Editing a nanobody against NEDD8

An exposed isoleucine marks the centre of the hydrophobic patch on the β-sheet of NEDD8, a ubiquitin-like protein. The starting nanobody covered this patch with its CDR2 loop, while CDR3 ran alongside the target's C-terminal extension. A structure prediction model produced all the structures and binding outcomes described here, and none was measured.

Target sequence: MLIKVKTLTGKEIEIDIEPTDKVERIKERVEEKEGIPPQQQRLIYSGKQMNDEKTAADYKIQGGSVLHLVLALRGGEVLHCPTSLLLTL

Starting nanobody: QVQLQESGGGLEQPGGSLRLSCATSGVTGTIAQEGWYRQAPGKQRELVATFISEDATFYADFVEGRFTISRDNAKNTVYLQMNGLRPEDTAVYYCHAIILYRSSRTLVQYWGQGTQVTVSS

Modelled complex:
């Protein structure tokens, strides 16, 4: 099923997932498109922060669902900004 | 240099309200993300709320509609309105920002010093 991930700037990317896919797998798909490591991603659906160990079905995600991507940096971590974020911020 | 200054914490009764403020100064980059985290004794710091824009705000599940994050752009200040306070909301609350520096192509996060919220049963 196709879902959309809305980035910090409102850009929407499409990814193809299955209801049985874990959130960590969804983050890997996002990395393939945006270059953001899964460890630095926080995915939000219907106002809820998603847990890596749960599945798309656990959150009732359907085709056409929109997820929101926000950044999650640990501690004093500095991230090299991907070119796509530089161009849209 | 970037400084995040929290205020508004204190002691409150269950069901009470507090408004936390975070004034930001010294920003030369672009603010990419702002938010609030909390840390109770013996626990890991956890996300409470994220502000991207008036149309993109997000909350942890435990908030259950009780807290609202907002921003006053003129004052460069982020707020957390906390209603329906519970004893389990007792924690140090930290203001958080992620800033983009285009010249170095880096995202850098910043934390405030924290403000104590105590809800006594």
């Amino acid at each position: 099923m196709l879902i959309k991930v809305k980035t910090l700037t409102g850009k929407e990317i499409e990814i193809d997932i299955e209801p049985t896919d874990k959130v960590e797998r969804i983050k890997e798909r996002v990395e393939e498109k945006e270059g953001i490591p899964p460890q630095q991603q926080r995915l939000i659906y219907s106002g809820k922060q998603m847990n890596d160990e749960k599945t798309a079905a656990d959150y009732k995600i359907q085709g056409g669902s929109v997820l929101h991507l926000v950044l999650a940096l640990r501690g004093g971590e500095v991230l090299h900004c991907p070119t796509s974020l530089l161009l849209t911020l | 240099q970037v400084q995040l200054q929290e205020s508004g914490g204190g002691l409150e009764q269950p069901g009470g309200s507090l408004r936390l403020s975070c004034a930001t100064s010294g920003v030369t980059g672009t603010i990419a993300q702002e938010g609030w985290y909390r840390q109770a004794p013996g626990k890991q710091r956890e996300l409470v709320a994220t502000f991207i824009s008036e149309d993109a705000t997000f909350y942890a599940d435990f908030v259950e509609g009780r807290f609202t994050i907002s921003r006053d752009n003129a004052k460069n200040t982020v707020y957390l309105q906390m209603n329906g306070l519970r004893p389990e909301d007792t924690a140090v609350y930290y203001c958080h920002a992620i800033i983009l520096y285009r010249s170095s192509r880096t995202l850098v996060q910043y934390w405030g010093q924290g403000t104590q919220v105590t809800v006594s049963s």

Residues are numbered sequentially along each chain, without an antibody numbering scheme. Each mutant was made from and compared with the current lead, initially the starting nanobody.

S104T, in CDR3, left predicted affinity about unchanged. The binder's Ser104 had no steady partner, and threonine only grazed target His80, so its extra methyl group apparently had little to rest against. The edit was not kept.

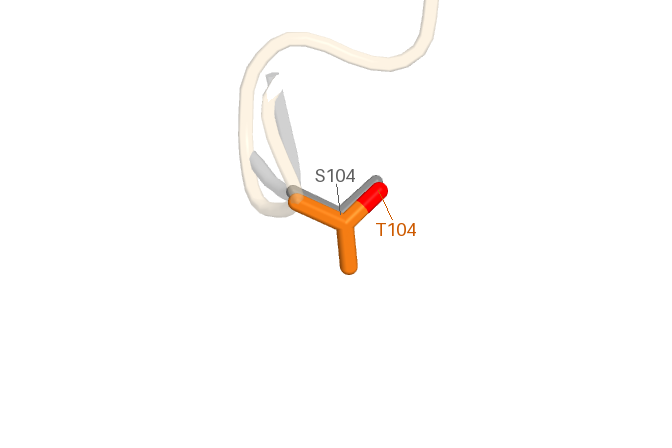
S104T is shown with no target residue near enough to draw; close-ups have the old side chain in gray, the new one in orange and target residues in blue. Throughout, dashed lines are the polar contacts of just the one model drawn; only those that persist from model to model count as bonds in the text.

F58L, R102Y and T106K together were computed to be unfavorable. In CDR2, Phe58 had covered target Ile44, His68 and Val70. In CDR3, Arg102 had hydrogen-bonded to the target backbone at Leu86 and Leu89, and Thr106 had rested on target Val78. The mutant could not be placed reliably, so its new contacts were unknown and no single edit could be blamed.

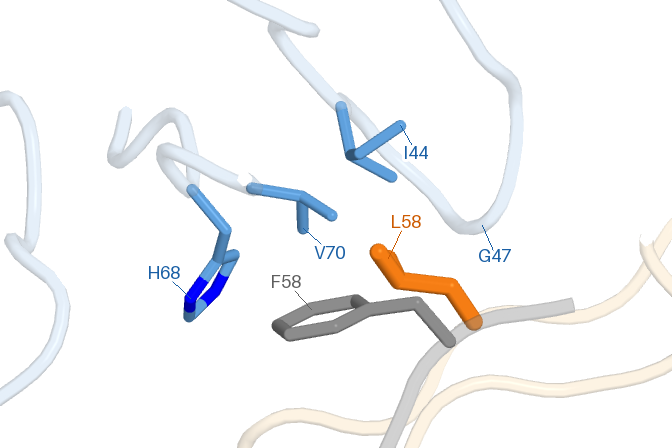
F58L is shown with target Ile44, Gly47, His68 and Val70.

With T50R, F58L and L100Y, predicted affinity fell. Thr50 in CDR2 had touched target Val70, and Leu100 in CDR3 had lain among target Cys81, Leu86 and Leu89. No trustworthy complex emerged. A long, charged arginine may have suited the hydrophobic patch poorly, but the accompanying edits could also have caused the loss.

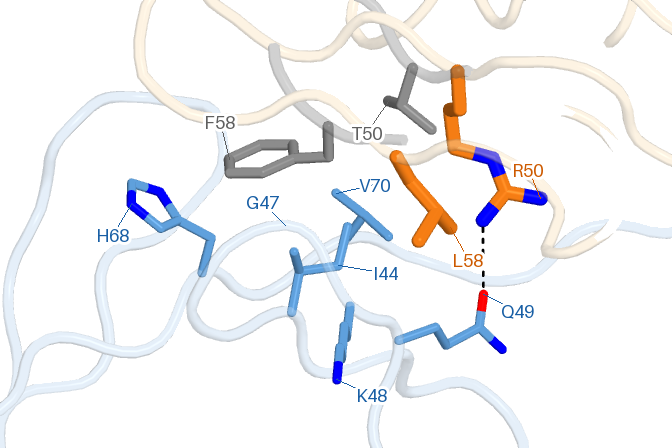
F58L and T50R are shown with target residues including Ile44, His68 and Val70.

L107E, in CDR3, was expected to hurt. The binder's Leu107 had paired its backbone with target Leu79, as neighbouring β-strands do, and tucked its side chain among target Leu71, Leu79 and Cys81. The mutant's binding geometry was uncertain, but a likely cost was stripping water from a carboxylate in these nonpolar surroundings.

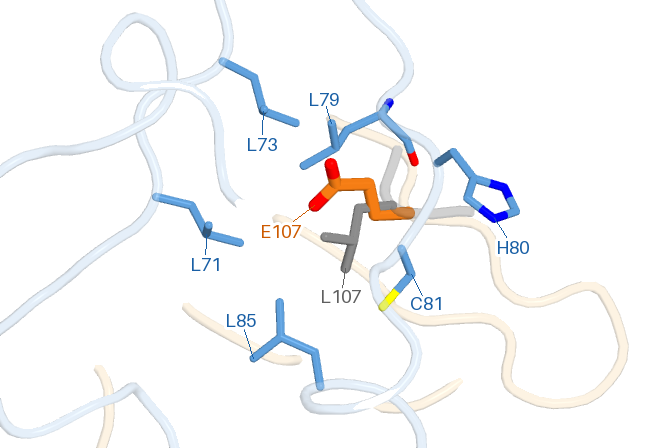
L107E is laid onto the earlier design's pose, beside target Leu71, Leu73, Leu79 and Cys81.

At the same position, the predicted effect of L107V was neutral. Valine preserved the backbone bond to target Leu79 and the contact with Cys81, but no longer packed against Leu71 or Leu79. The binder's Leu100 also lost touch with target Leu86. Set beside the glutamate result, this suggested that nonpolar character mattered more here than length. The current lead retained leucine.

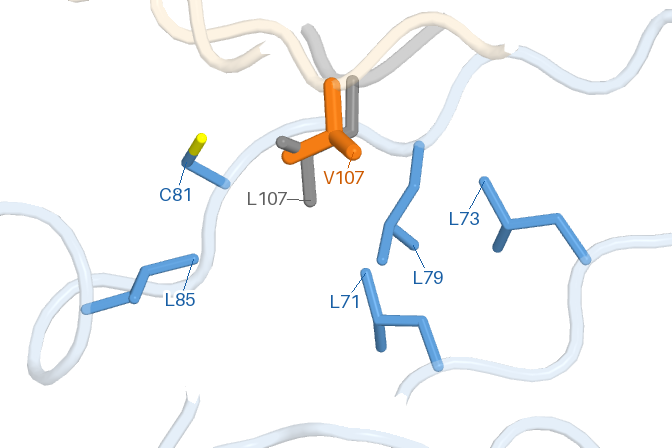
L107V is shown with target Leu71, Leu73, Leu79, Cys81 and Leu85.

Combining T50Y, R105F and V108H had a negative predicted effect. Binder Thr50 had met target Val70, and binder Val108 had met target Val78. Arg105 in CDR3 had lain against target His80 and Leu86, with its backbone bonded to His80 and Cys81. The new rings may have crowded the interface, although there was no dependable pose to confirm this.

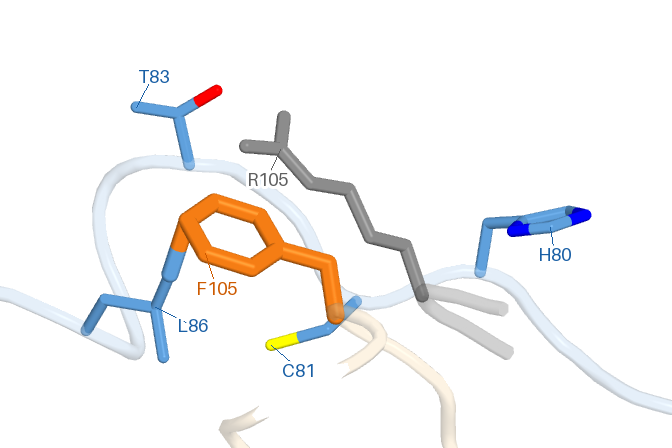
R105F is shown with target His80, Cys81, Thr83 and Leu86.

For the mutant carrying Q33E, F58I and I98V, predicted affinity fell. Gln33 in CDR1 had touched target Leu71 and hydrogen-bonded to its backbone, while Ile98 in CDR3 had contacted target Leu71 and Leu73. Glutamate lacks the amide's hydrogen-bond donor, and the other edits shrank hydrophobic side chains. Any of these changes could have mattered, and the new contacts remained unresolved.

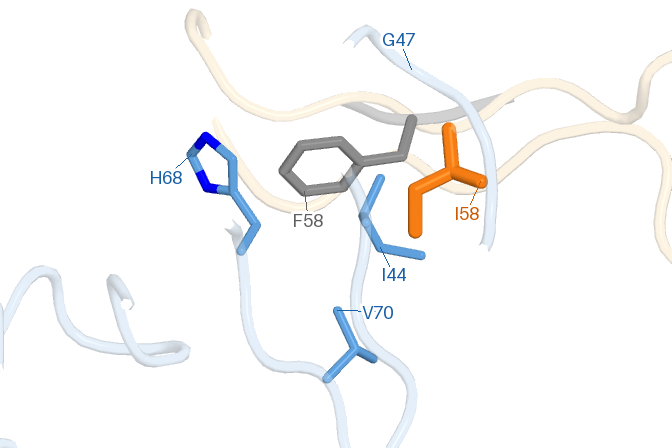
F58I is shown with target Ile44, Gly47, His68 and Val70.

G29S, F58I and R102E were jointly expected to hurt. Gly29 in CDR1 had made no lasting contact, though glycine can matter for loop shape. Isoleucine removed the binder's ring from the patch, and glutamate could not donate hydrogen bonds to the target backbone as arginine can. These were only possible causes, since the mutant had no convincing placement.

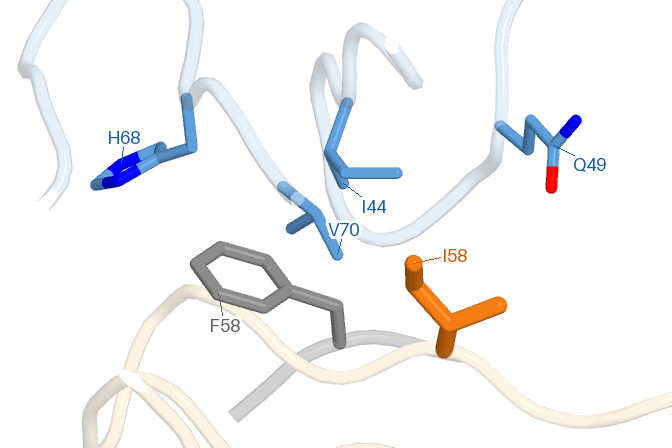
F58I is shown with target Ile44, Gln49, His68 and Val70.

With Q109D, in CDR3, predicted affinity rose. The binder's Gln109 had touched target Leu73 and bonded to the backbone of Leu73 and Arg74. Aspartate nestled against target Leu73, Arg74 and Gly76 and hydrogen-bonded along the backbone from Arg74 through Glu77. This glycine-rich stretch probably offered accessible NH groups to the short carboxylate. Elsewhere, binder His96 gained a bond to the backbone of target Leu73, while binder Leu107 left target Leu71. This mutant became the current lead.

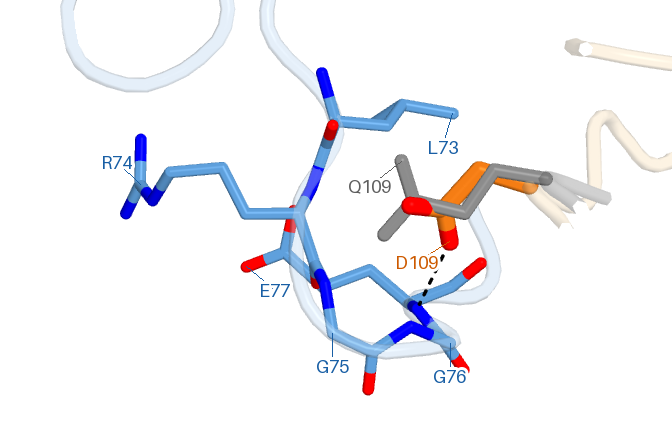
Q109D is shown with target Leu73, Arg74, Gly75, Gly76 and Glu77.

A56L, in CDR2, made little difference to predicted affinity. The binder's Ala56 had lacked a steady contact, whereas leucine reached target His68, and binder Leu107 regained target Leu71. The added contacts did not translate into a computed gain, and the edit was set aside.

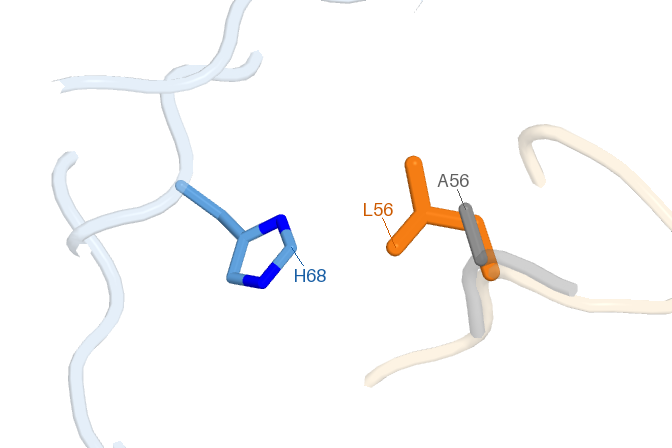
A56L is shown with target His68.

T50L, L107D and D109F together were computed to be strongly unfavorable. In the current lead, Thr50 only brushed target Val70, but Leu107 lay against target Leu79 and Cys81, and Asp109 held the glycine-rich backbone. The new arrangement could not be established. Putting charge at a nonpolar contact while putting a hydrophobic ring at a polar one plausibly spoiled both.

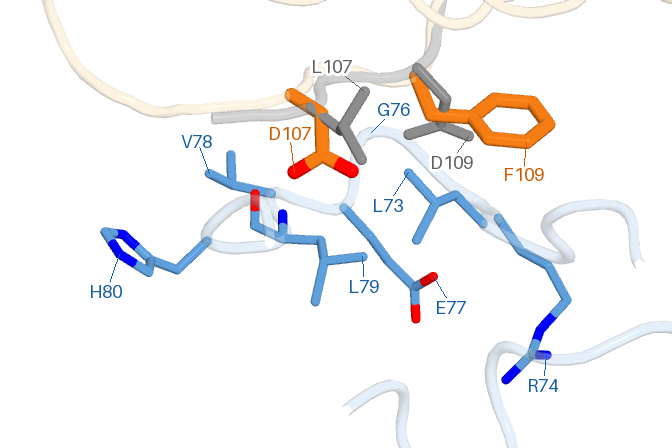
L107D and D109F are laid onto the earlier design's pose, near target Leu73, Arg74, Glu77 and Leu79.

With Q33M, I98V and D109Q, predicted affinity fell sharply. All three binder positions had engaged the target between Leu71 and Glu77. Methionine could not reproduce the amide hydrogen bond, valine had less reach than isoleucine, and glutamine removed the carboxylate. The losses may have compounded, but no reliable structure showed how.

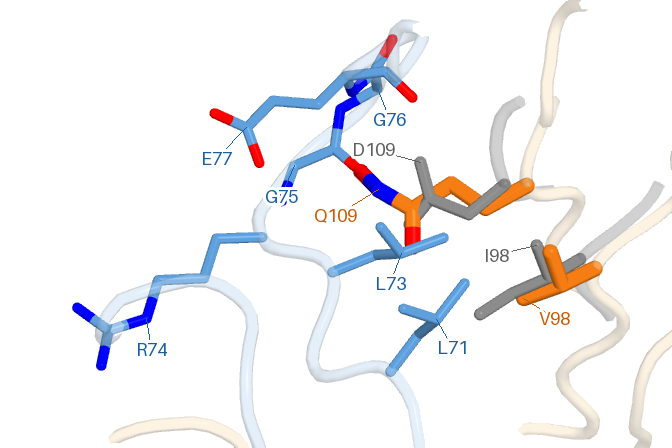
D109Q and I98V are shown with target Leu71 and Leu73 through Glu77.

The predicted effect of I52M, F58T and H96F was strongly negative. Ile52 in CDR2 had contacted target Leu8 and Val70, sharing the patch with binder Phe58, and binder His96 had bonded to the backbone of target Leu73. The mutant's position was uncertain. Threonine offered much less nonpolar surface than the ring it replaced, and phenylalanine lacked histidine's hydrogen-bonding nitrogens, so both regions may have suffered.

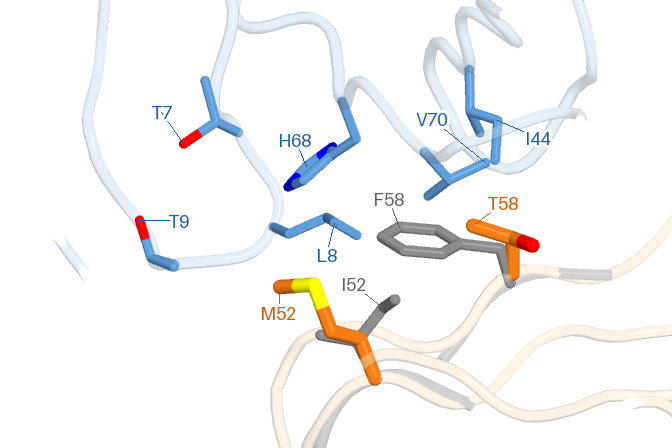
I52M and F58T are laid onto the earlier design's pose, near target Leu8, Ile44, His68 and Val70.

F58I, L107V and D109S were expected to hurt badly in combination. The original side chains had engaged the target's Ile44 patch, Leu79 strand and glycine-rich stretch, respectively, and their replacements could not be located with confidence. Because L107V alone had been neutral in the starting nanobody, suspicion fell more on the lost ring and carboxylate.

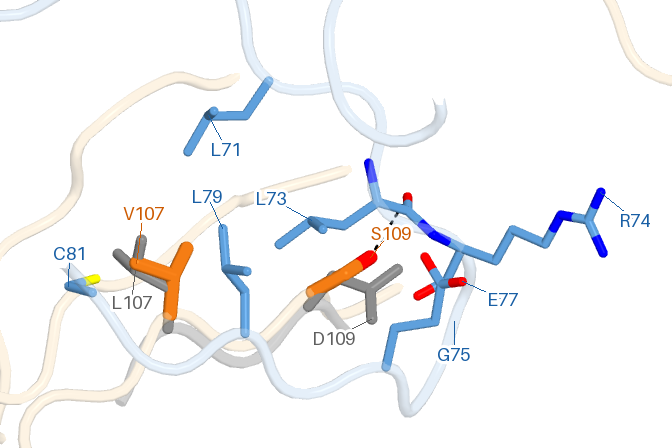
D109S and L107V are shown with target residues including Leu73, Arg74, Glu77, Leu79 and Cys81.

I52L, F58L and R105K were together computed to be unfavorable. Binder Ile52 and Phe58 had covered the patch, while binder Arg105 had touched target His80 and Leu86, paired with the Cys81 backbone and bonded to Thr83. Each edit preserved hydrophobicity or charge, yet no credible pose resulted, suggesting that side-chain shape mattered too.

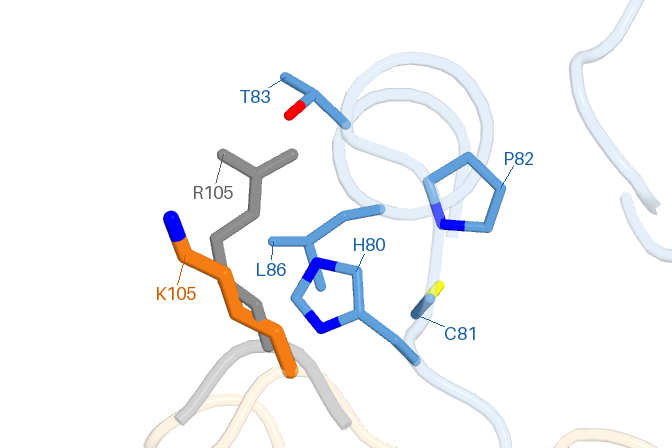
R105K is shown with target His80, Cys81, Pro82, Thr83 and Leu86.

I52L alone was computed to be favorable. Leucine touched target Leu8 and Val70 just as isoleucine had, so the contacts did not explain the gain, although the different branching may have eased packing. The result pointed to F58L, R105K or both as the previous mutant's liability. I52L joined Q109D in the current lead.

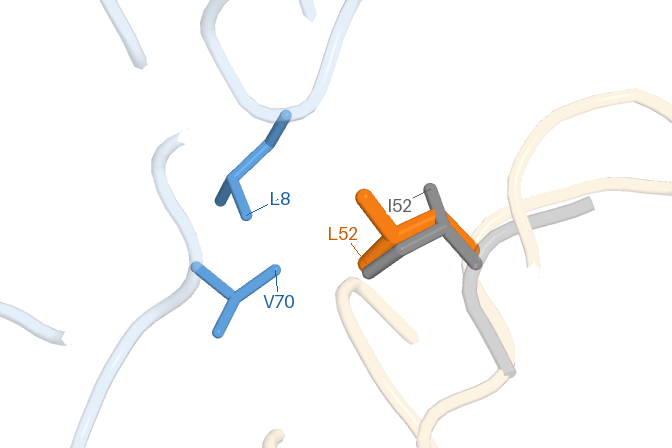
I52L is shown with target Leu8 and Val70.

With I98M alone, predicted affinity fell steeply. The binder's Ile98 had fitted against target Leu71 and Leu73, and the methionine mutant had no well-defined placement. Both residues are hydrophobic, so this spot probably preferred isoleucine's compact, branched shape to a longer, more flexible chain.

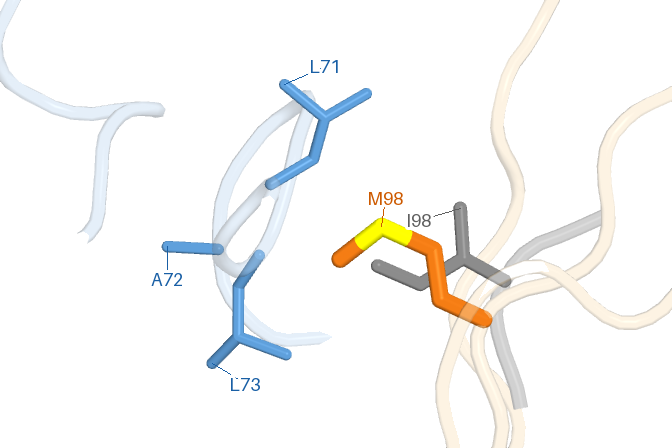
I98M is shown with target Leu71, Ala72 and Leu73.

A56L, T57A and D109Q together had a strongly positive predicted effect, and the mutant became the current lead. Binder Leu56 reached target His68, position 57 had no steady contact before or after, and Gln109 kept target Leu73 while giving up aspartate's hydrogen bonds. The nanobody also shifted: its Leu52 left target Leu8 and gained Ile44 and His68, and its Gln33 gained target Val70. Binder Tyr37 lost its bond to target Arg42, and binder Ala32 lost contact with target Leu89. Earlier, A56L alone had been neutral and aspartate had outperformed glutamine, so the gain may have depended on the combination and the altered pose. No single edit could take the credit.

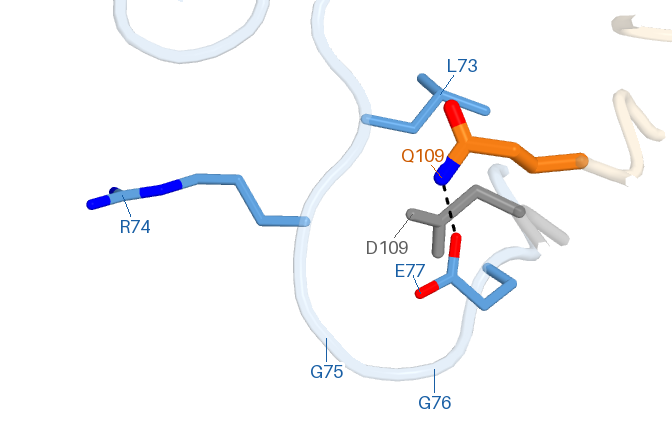
D109Q is shown with target Leu73, Arg74, Gly75, Gly76 and Glu77.

That mutant was the best design overall, with predicted affinity far above the start, although its interface was modelled with only moderate confidence. It carried I52L, A56L and T57A, all in CDR2, with position 109 back at glutamine.

Final nanobody: QVQLQESGGGLEQPGGSLRLSCATSGVTGTIAQEGWYRQAPGKQRELVATFLSEDLAFYADFVEGRFTISRDNAKNTVYLQMNGLRPEDTAVYYCHAIILYRSSRTLVQYWGQGTQVTVSS

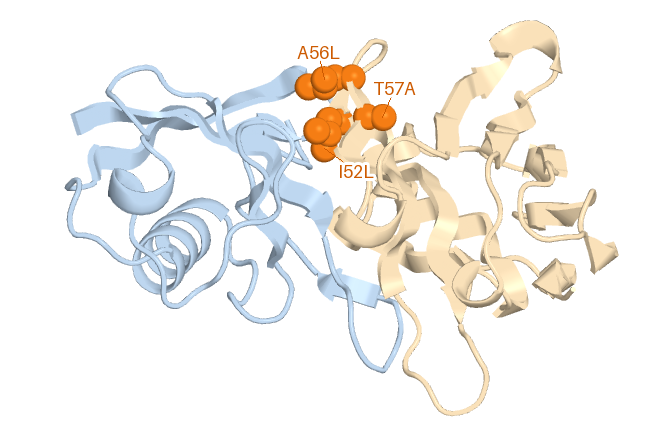
The whole final complex is shown with the target in pale blue, the binder in pale orange and side chains that differ from the start as orange spheres.

On the target's sheet, the predictions favored broad hydrophobic cover from CDR2. In the final pose, binder Leu52 met target Ile44 and His68, binder Leu56 met His68, and binder Phe51 met target Leu8. The binder's Phe58 spanned target Ile44 and Gly47 through Gln49, while its small Thr50 sat on target Val70. Every mutant replacing Phe58 or Thr50 lost predicted affinity, though neither was edited alone.

Toward the target's C-terminus, the predictions favored binder Ile98 against target Leu71 and Leu73, and leucine or valine at binder position 107, with CDR3 backbone pairing to target Leu79 and Cys81. Binder Gln33 kept its bond to the target Leu71 backbone, though its contribution was never isolated. The preference at binder position 109 appeared to depend on context, with aspartate expected to help in the earlier pose and glutamine serving in the shifted one. The clearest things to avoid in the binder were negative charge at 107 and methionine at 98, followed, less certainly, by loss of the aromatic ring at 58.